Interviewer: What is the starting design, and what does it face?

Designer: It is a nanobody, numbered sequentially along its chain, facing an arthropod DUF2246 domain containing protein. Every structure and binding outcome here comes from computation, with nothing measured.

Interviewer: So the target sequence is: MPNPQSFIEEQQENLHCEAHECPLLLVKDFQELFPHSNVNLANGLTVLTITHKTENDMSVWSKEVNLEREKLLEKFVSTAQRMCVYLKETQRMCVYLKESGYWADFVDPSSGRPYYGDYTPATFFETDDRYRRFGFEIEDLGCCKVVSHKRWGTNAFVGALFTNATHNSDVVQRLVITLDD

And the starting nanobody is: DVQLVESGGGLVQAGGSLRVSCAASGRTFSILAMGWFRQAPGKEREFVAAINLITDKTYYADSVKGRFTISRDSAKNTVYLQMNSLKPEDTAVYYCAAPEWLRRDGRMRTSEVAYWGQGTQVTVSS

Structure prediction before any mutation:
């Protein structure tokens, strides 16, 4: 008889993507992060949070945590770059004209700064309090802060991608479904 | 608006290896997954493998796990299927396929495929 475990699909990838409409007050903050985006973000800004479940508790300082963070940073950058290509190259259709795709950029987790955009003094670090508006808790440990995911707690690594595509649009929702576990 | 072209099929001895390729052209940035189906004579098309073009996560039918590897070259918009330890029952026409998005369990169904290639014959002799 075949071993039941031999039929188990590879379903253990722990990636969670959520699309959020950015609150108007925060849009002004993020405009400072992306001042050269060539779009007026006040007309709408979507934040996509991309969270990996981690094997190590990210509230702990250890060699193992640092190695895992570096690995997940590379995965996030690769994933976010491909998402940006998809969003930037997907044409918006209108009845009479073929239009350019959407604007997209993401924050490099290692620097807290735009990946594609020019340097700015504004930052959005991994433990920024503004993540509370995007479904996360921030635990203040006195000496430091750590992000807490609703499903995985502090066993989480989060990155953020920004776009002017509407959060509930077909183009964004296809990404969410493609990424989400 | 997306065209898929397979290549690399042929005749190979049992236990041998073969790599088939699928080149995508046209509006390729709009597809989020690519994969392979195969159809043996007198049978339905069956799922073989898929790759999520955003995350690079790969999925395989049970019959090919451990023997086949799907991969991509994003610079050339090309997906590969490396087939090792080939068996006579792997003989089929192999079709490249692209839905607009990949299901969470990694499976594609033929009804969900938006674009098909023309197919490439793989024949495994005993």
């Amino acid at each position: 008889m075949p071993n039941p475990q031999s039929f188990i699909e590879e379903q253990q990838e722990n990636l969670h993507c959520e699309a959020h409409e950015c609150p108007l007050l925060l849009v002004k903050d993020f405009q400072e992060l992306f001042p050269h985006s060539n779009v007026n973000l006040a007309n709408g800004l979507t934040v996509l949070t991309i969270t990996h479940k981690t094997e190590n508790d990210m509230s702990v300082w250890s060699k193992e945590v640092n190695l895992e963070r570096e690995k997940l940073l590379e995965k996030f950058v690769s994933t976010a770059q491909r998402m940006c290509v998809y969003l930037k190259e997907t044409q918006r259709m209108c009845v009479y004209l073929k239009e350019s795709g959407y604007w997209a950029d993401f924050v490099d987790p290692s620097s807290g700064r735009p990946y594609y955009g020019d340097y700015t003094p504004a930052t959005f670090f991994e433990t920024d309090d503004r993540y509370r508006r995007f479904g996360f808790e921030i635990e203040d440990l006195g000496c430091c802060k750590v992000v807490s995911h609703k499903r995985w707690g502090t066993n989480a690594f989060v990155g953020a991608l920004f776009t002017n595509a509407t959060h509930n649009s077909d183009v964004v929702q296809r990404l969410v479904i493609t990424l989400d576990d | 608006d997306v065209q898929l072209v397979e290549s690399g099929g042929g005749l190979v001895q049992a236990g041998g290896s073969l790599r088939v390729s699928c080149a995508a052209s046209g509006r390729t940035f709009s597809i989020l997954a690519m994969g392979w189906f195969r159809q043996a004579p007198g049978k339905e098309r069956e799922f073989v493998a898929a790759i999520n073009l955003i995350t690079d996560k790969t999925y395989y039918a049970d019959s090919v796990k451990g023997r086949f590897t799907i991969s991509r070259d994003s610079a050339k918009n090309t997906v590969y299927l490396q087939m090792n330890s080939l068996k006579p029952e792997d003989t089929a026409v192999y079709y490249c396929a692209a839905p607009e998005w990949l299901r969470r369990d990694g499976r594609m169904r033929t009804s969900e495929v938006a674009y098909w290639g023309q197919g490439t014959q793989v024949t495994v002799s005993s």

How does it sit?

Designer: Mainly across two helical stretches of the target, T79 to E89 and R174 to L179. In CDR1, F29 rests against target E89 and T90, and L32 against Y86, R174 and T178. In CDR2, I54 lies among target R82, L175, T178 and L179, while N52 hydrogen-bonds to the T178 backbone. Binder D56, E100 and R104 form salt bridges with target R82, R174 and D180, respectively.

Interviewer: What does I54L do, in CDR2?

Designer: It is predicted to bind better and becomes the baseline. Leucine keeps the backbone hydrogen bond to target R82, adds one to T79, and trades contact with L175 for M83. Binder L53 also gains a backbone bond to R82. Leucine branches farther from the backbone than isoleucine, which may let the loop settle closer.

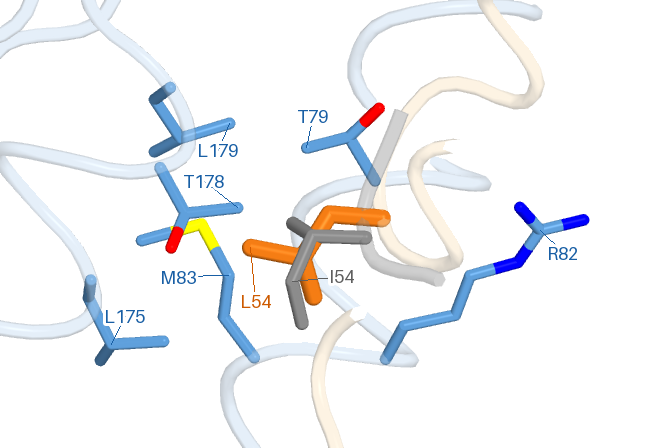
I54L with target T79, R82, M83, L175, T178 and L179, showing the old side chain gray, the new one orange and the target blue. Dashes in these pictures mark polar contacts in a single prediction; the text follows the consensus of the predictions, so the two can differ.

Interviewer: And L54S at the same spot?

Designer: Predicted binding is far worse, so leucine stays. The model finds no reliable placement for this variant. Serine is small and polar, and probably leaves the largely greasy patch around target M83 and L179 unfilled.

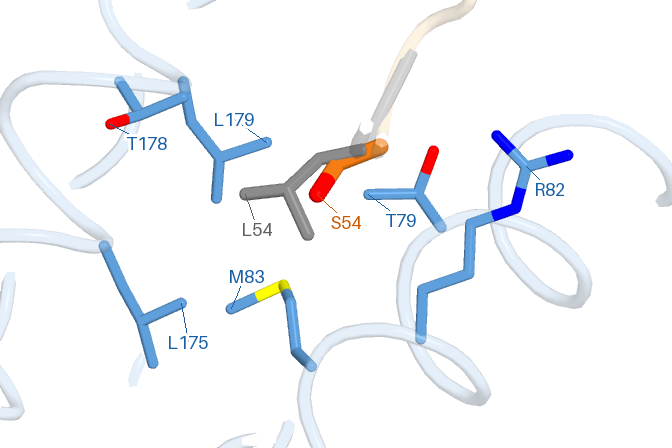
L54S laid onto the baseline pose, near target R82, M83 and L179.

Interviewer: How about L32D+N52L+L54F, across CDR1 and CDR2?

Designer: This variant is predicted to bind far worse and is dropped. It has no trustworthy pose to inspect. Aspartate puts charge where leucine meets target Y86 and L175, leucine cannot make asparagine's side-chain hydrogen bond to T178, and phenylalanine may crowd position 54's site. Any of these could be responsible.

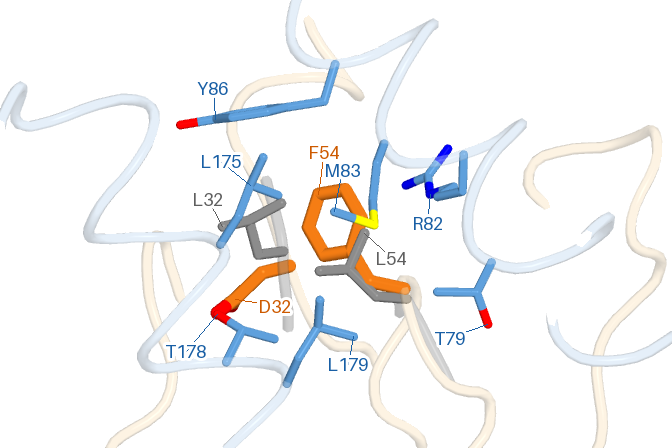
L54F and L32D with target R82, M83, Y86, L175 and T178.

Interviewer: What about L32Y+L53I+T55N, in the same loops?

Designer: The prediction is again far worse binding, and the baseline holds. Where this variant sits is uncertain. Tyrosine may be too large between target Y86 and R174, or isoleucine may disturb position 53's backbone bond to R82. Binder T55 only grazes the target in the baseline, but its edit cannot be ruled out.

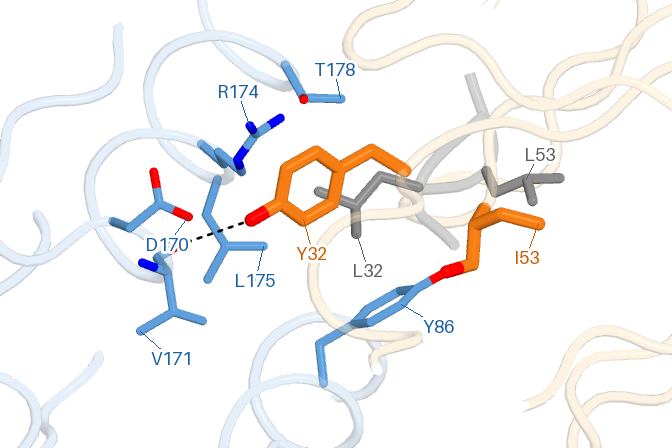
L32Y and L53I with target Y86, R174, L175 and T178.

Interviewer: What happens with S30H in CDR1 and P99A+W101L in CDR3?

Designer: Together they are predicted to bind far better, and all three enter the baseline. W101 only brushes target R174 and I177, whereas L101 sits against R174, and binder L102 gains a backbone hydrogen bond to T178. Position 30 skims target Y86 either way, and 99 makes no lasting contact. A smaller side chain and the loss of a rigid proline may help CDR3 settle, though no edit is isolated.

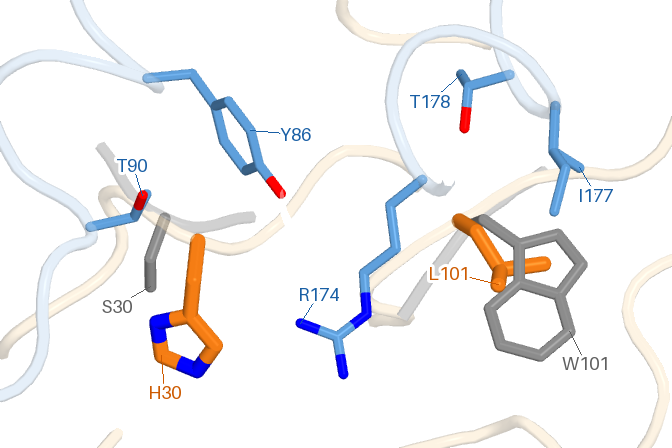
W101L and S30H with target Y86, T90, R174, I177 and T178.

Interviewer: And R27Y alone, in CDR1?

Designer: Predicted binding is essentially unchanged, so the baseline keeps arginine. Arginine has no stable contact, while tyrosine hydrogen-bonds to the backbone of target E89, and binder F29 picks up V85. An exposed hydrogen bond may simply replace one to water, for little net gain.

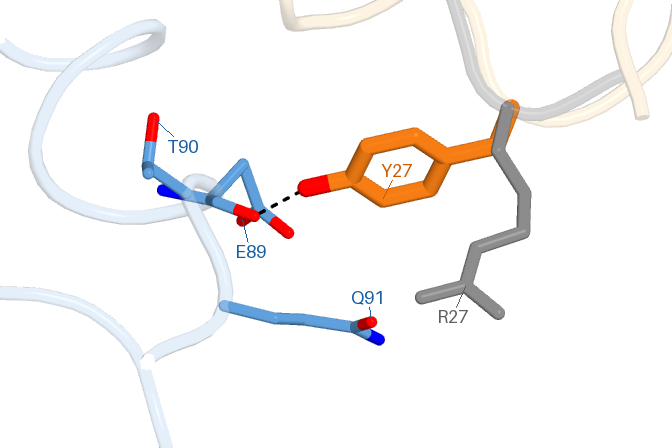
R27Y with target E89, T90 and Q91.

Interviewer: What about H30Y+K57S+L102V, one edit in each CDR?

Designer: That is predicted to bind far worse and is set aside. The pose moves, and none of the edited residues holds a steady contact. K57's salt bridge to target D181 goes, as does L102's backbone bond to T178, and binder L32 and L101 both leave R174. Losing lysine's charge is a plausible cause, but the rearrangement obscures each edit's share.

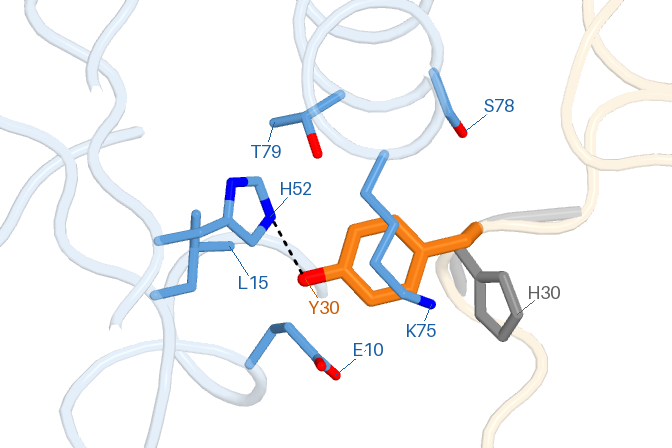
H30Y, with the old binder laid onto the new pose, and target E10, L15, H52, K75, S78 and T79.

Interviewer: And F29W+L54F+R104Y, also spanning the three CDRs?

Designer: Binding is expected to be far worse, so none is kept. No dependable pose emerges. Tryptophan adds bulk beside target E89 and T90, and tyrosine removes a positive charge near D180 and D181. Both variants containing L54F lose their pose, which suggests crowding there, although each carries other edits.

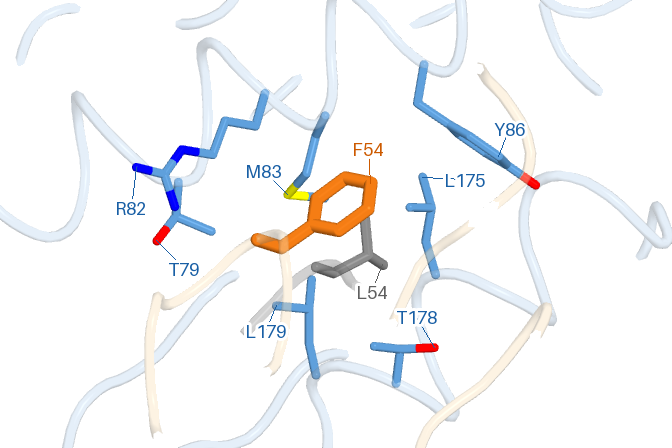
L54F with target T79, R82, M83, Y86, L175, T178 and L179.

Interviewer: How does N52S+L53V in CDR2 fare, with L102I in CDR3?

Designer: It is predicted to bind worse, leaving the baseline in place. V53 and I102 preserve the backbone bonds to target R82 and T178. Serine, shorter than asparagine, loses position 52's hydrogen bond and hardly reaches T178, and binder L54 loses its bond to T79. Those losses may explain the decline.

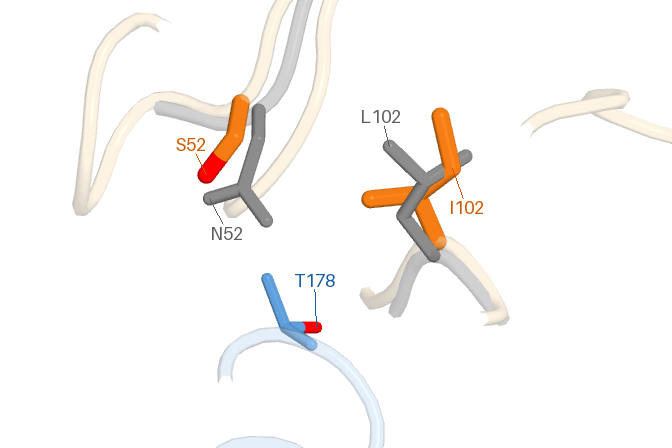
L102I and N52S with target T178.

Interviewer: What about R27Y+F29I in CDR1, with D105R in CDR3?

Designer: The variant is predicted to bind better, and it takes over as the baseline. I29 lies against target V85, Y86 and E89, where phenylalanine meets E89 and T90. Y27 now leans on Q91 and hydrogen-bonds to its backbone. R105 just reaches D181, replacing an uninvolved acid with a complementary charge. Since R27Y alone makes no clear difference, the gain probably needs at least one of its companions.

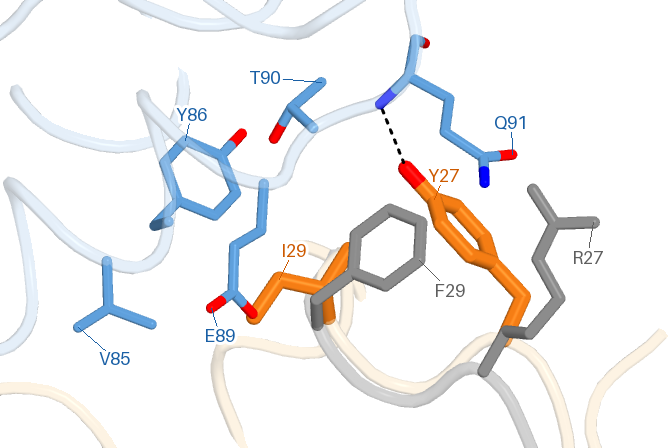
F29I and R27Y with target V85, Y86, E89, T90 and Q91.

Interviewer: And L32F+L54I+Y59G, in CDR1 and CDR2?

Designer: Far worse binding is predicted, and the edits are discarded. F32 adds target L175, but I54 gives up the bond to T79 and contact with M83 and L175, and glycine removes Y59's hydrogen bond to D181. Binder E100's salt bridge and the backbone bonds of L53 and L102 also vanish. New contacts from binder H30, N52 and T55 apparently cannot compensate.

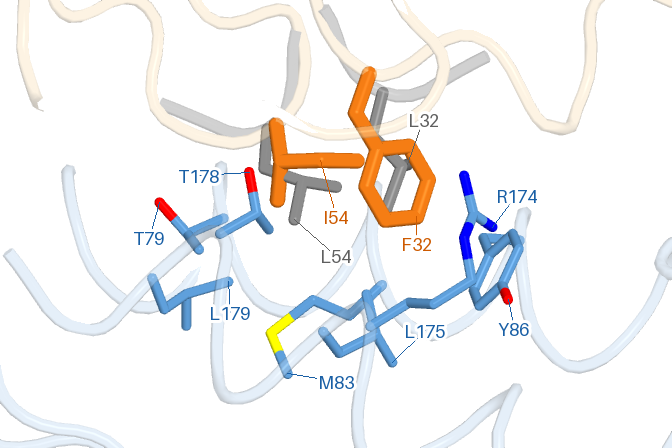
L54I and L32F with target T79, M83, Y86, R174, L175, T178 and L179.

Interviewer: What does Y27R+H30S+L54I do, restoring starting residues in those loops?

Designer: It is predicted to bind worse, so the baseline stands. R27 loses the hydrogen bond to target Q91, and S30 its faint contact with Y86. I54 loses T79, M83 and T178, and binder L53 again lets go of R82. This largely mirrors I54L, supporting leucine at 54, though the CDR1 edits may contribute.

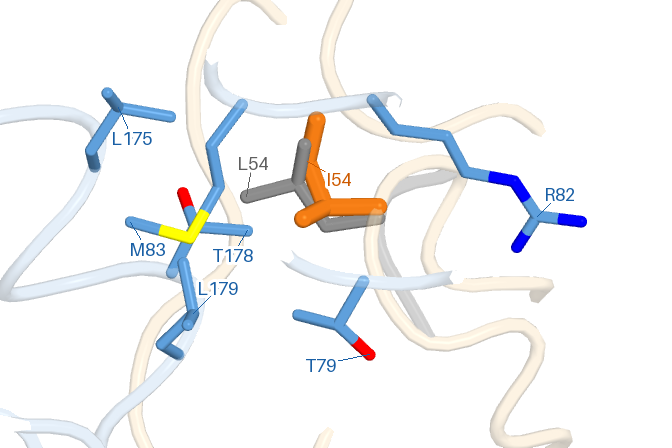
L54I with target T79, R82, M83, L175, T178 and L179.

Interviewer: How about H30L+D56K+L102H, across all three CDRs?

Designer: The model predicts far worse binding, and nothing carries forward. Lysine replaces D56's salt bridge to target R82 with a like charge and merely skims S78. With binder R72 already close to R82, repulsion is a likely culprit. L30 stays peripheral and H102 keeps the backbone bond to T178. Binder I31 gains a backbone bond to R82 as L53 loses its own.

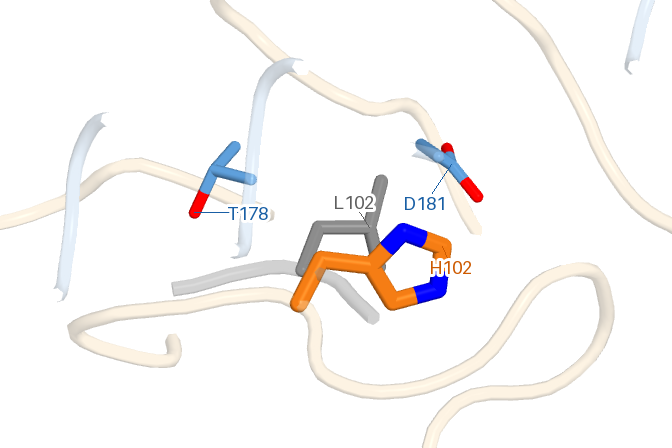
L102H with target T178 and D181.

Interviewer: And N52Y by itself, in CDR2?

Designer: This one edit is predicted to bind far worse, so asparagine remains. Tyrosine presses against target T178 but loses the hydrogen bond to its backbone. Binder Y59, E100 and L101 also lose their links to target D181, R174 and I177, respectively. The ring probably pries apart a spot suited to a compact polar group.

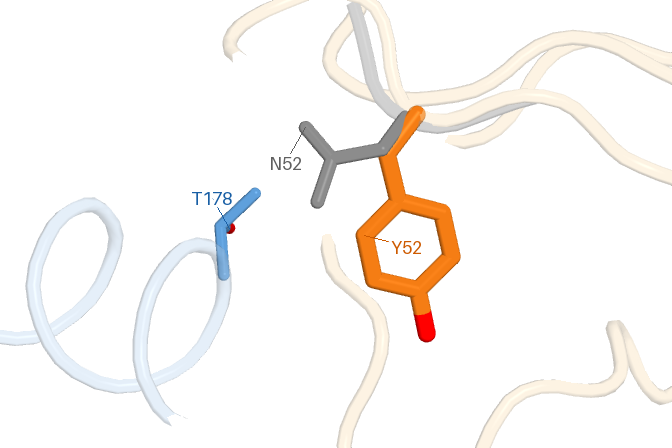
N52Y with target T178.

Interviewer: What comes of H30S+L32P in CDR1, with L101I in CDR3?

Designer: Predicted binding falls far below the baseline, which is retained. S30 now rests against target Y86, but P32 keeps only Y86, losing R174 and T178, and I101 loses I177. Binder Y59's hydrogen bond and E100's salt bridge disappear too. Proline is short and constrains the backbone, so it may fail to span the two helices, though it is not tested alone.

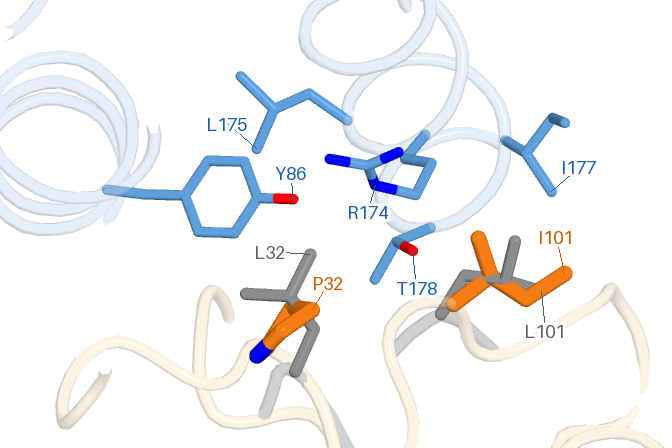
L32P and L101I with target Y86, R174, L175, I177 and T178.

Interviewer: And Y27Q+I29Y in CDR1, with L102S in CDR3?

Designer: They are predicted to bind worse and are not adopted. Q27 lets go of target Q91, and Y29 trades V85 and Y86 for T90, sitting much as phenylalanine does. S102 keeps its backbone bond to T178 and adds a hydrogen bond to D181, but binder K57 loses its salt bridge there and L101 loses I177. The new polar contact seems insufficient to offset these losses.

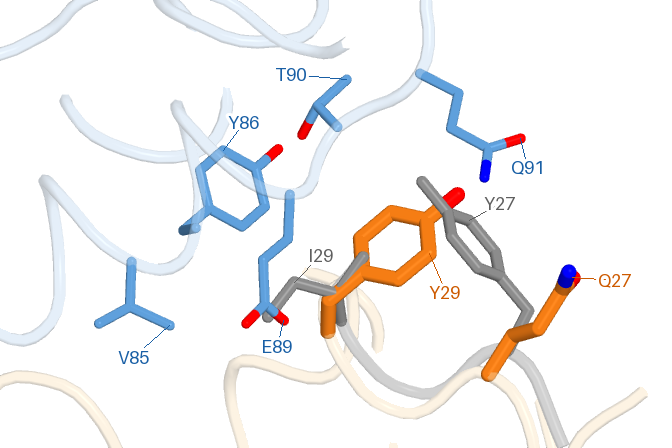
I29Y and Y27Q with target V85, Y86, E89, T90 and Q91.

Interviewer: What about L54H, in CDR2?

Designer: It is predicted to bind far worse, and leucine is kept. The model cannot place this variant with confidence. Histidine's flat, polar ring probably fits poorly among target M83, L175 and L179. Taken with serine, it suggests that this site needs nonpolar character as well as suitable size.

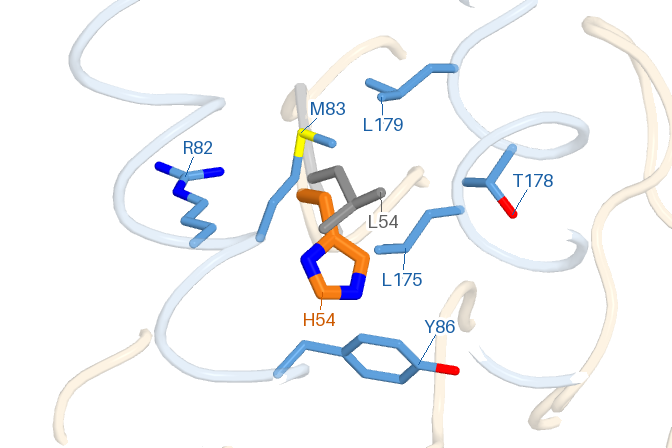
L54H laid onto the baseline pose, near target R82, M83, L175 and L179.

Interviewer: Which design comes out best overall?

Designer: The one carrying R27Y+F29I+S30H+I54L+P99A+W101L+D105R. It is predicted to bind far better than the start, with a confidently modelled interface. Its sequence is: DVQLVESGGGLVQAGGSLRVSCAASGYTIHILAMGWFRQAPGKEREFVAAINLLTDKTYYADSVKGRFTISRDSAKNTVYLQMNSLKPEDTAVYYCAAAELLRRRGRMRTSEVAYWGQGTQVTVSS

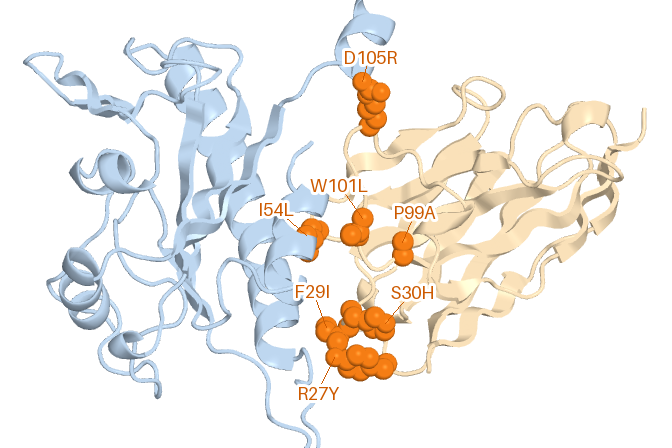
The final complex, with the target pale blue, the binder pale orange and side chains that differ from the start as orange spheres.

Interviewer: So what does this target want from a binder?

Designer: The predictions favor nonpolar side chains of moderate size against its helices. The clearest case is leucine at binder position 54, among target R82, M83, L175, T178 and L179. L32 spanning target Y86 and R174, I29 against V85 and Y86, and L101 against R174 and I177 fit that pattern, though their evidence comes from combined edits.

Around these, the favored design has compact, polar N52 bonding to the target T178 backbone, backbone bonds from binder 53, 54 and 102, and Y27 beside target Q91. Its charges are complementary: binder D56 with R82, E100 with R174, K57 with D181 and R104 with E13. Binder Y59 also hydrogen-bonds to D181.

The predictions argue against polar residues at 54 and a bulky ring at 52. Less certainly, they disfavor phenylalanine at 54, rings, proline or an acid at 32, and a positive charge at 56.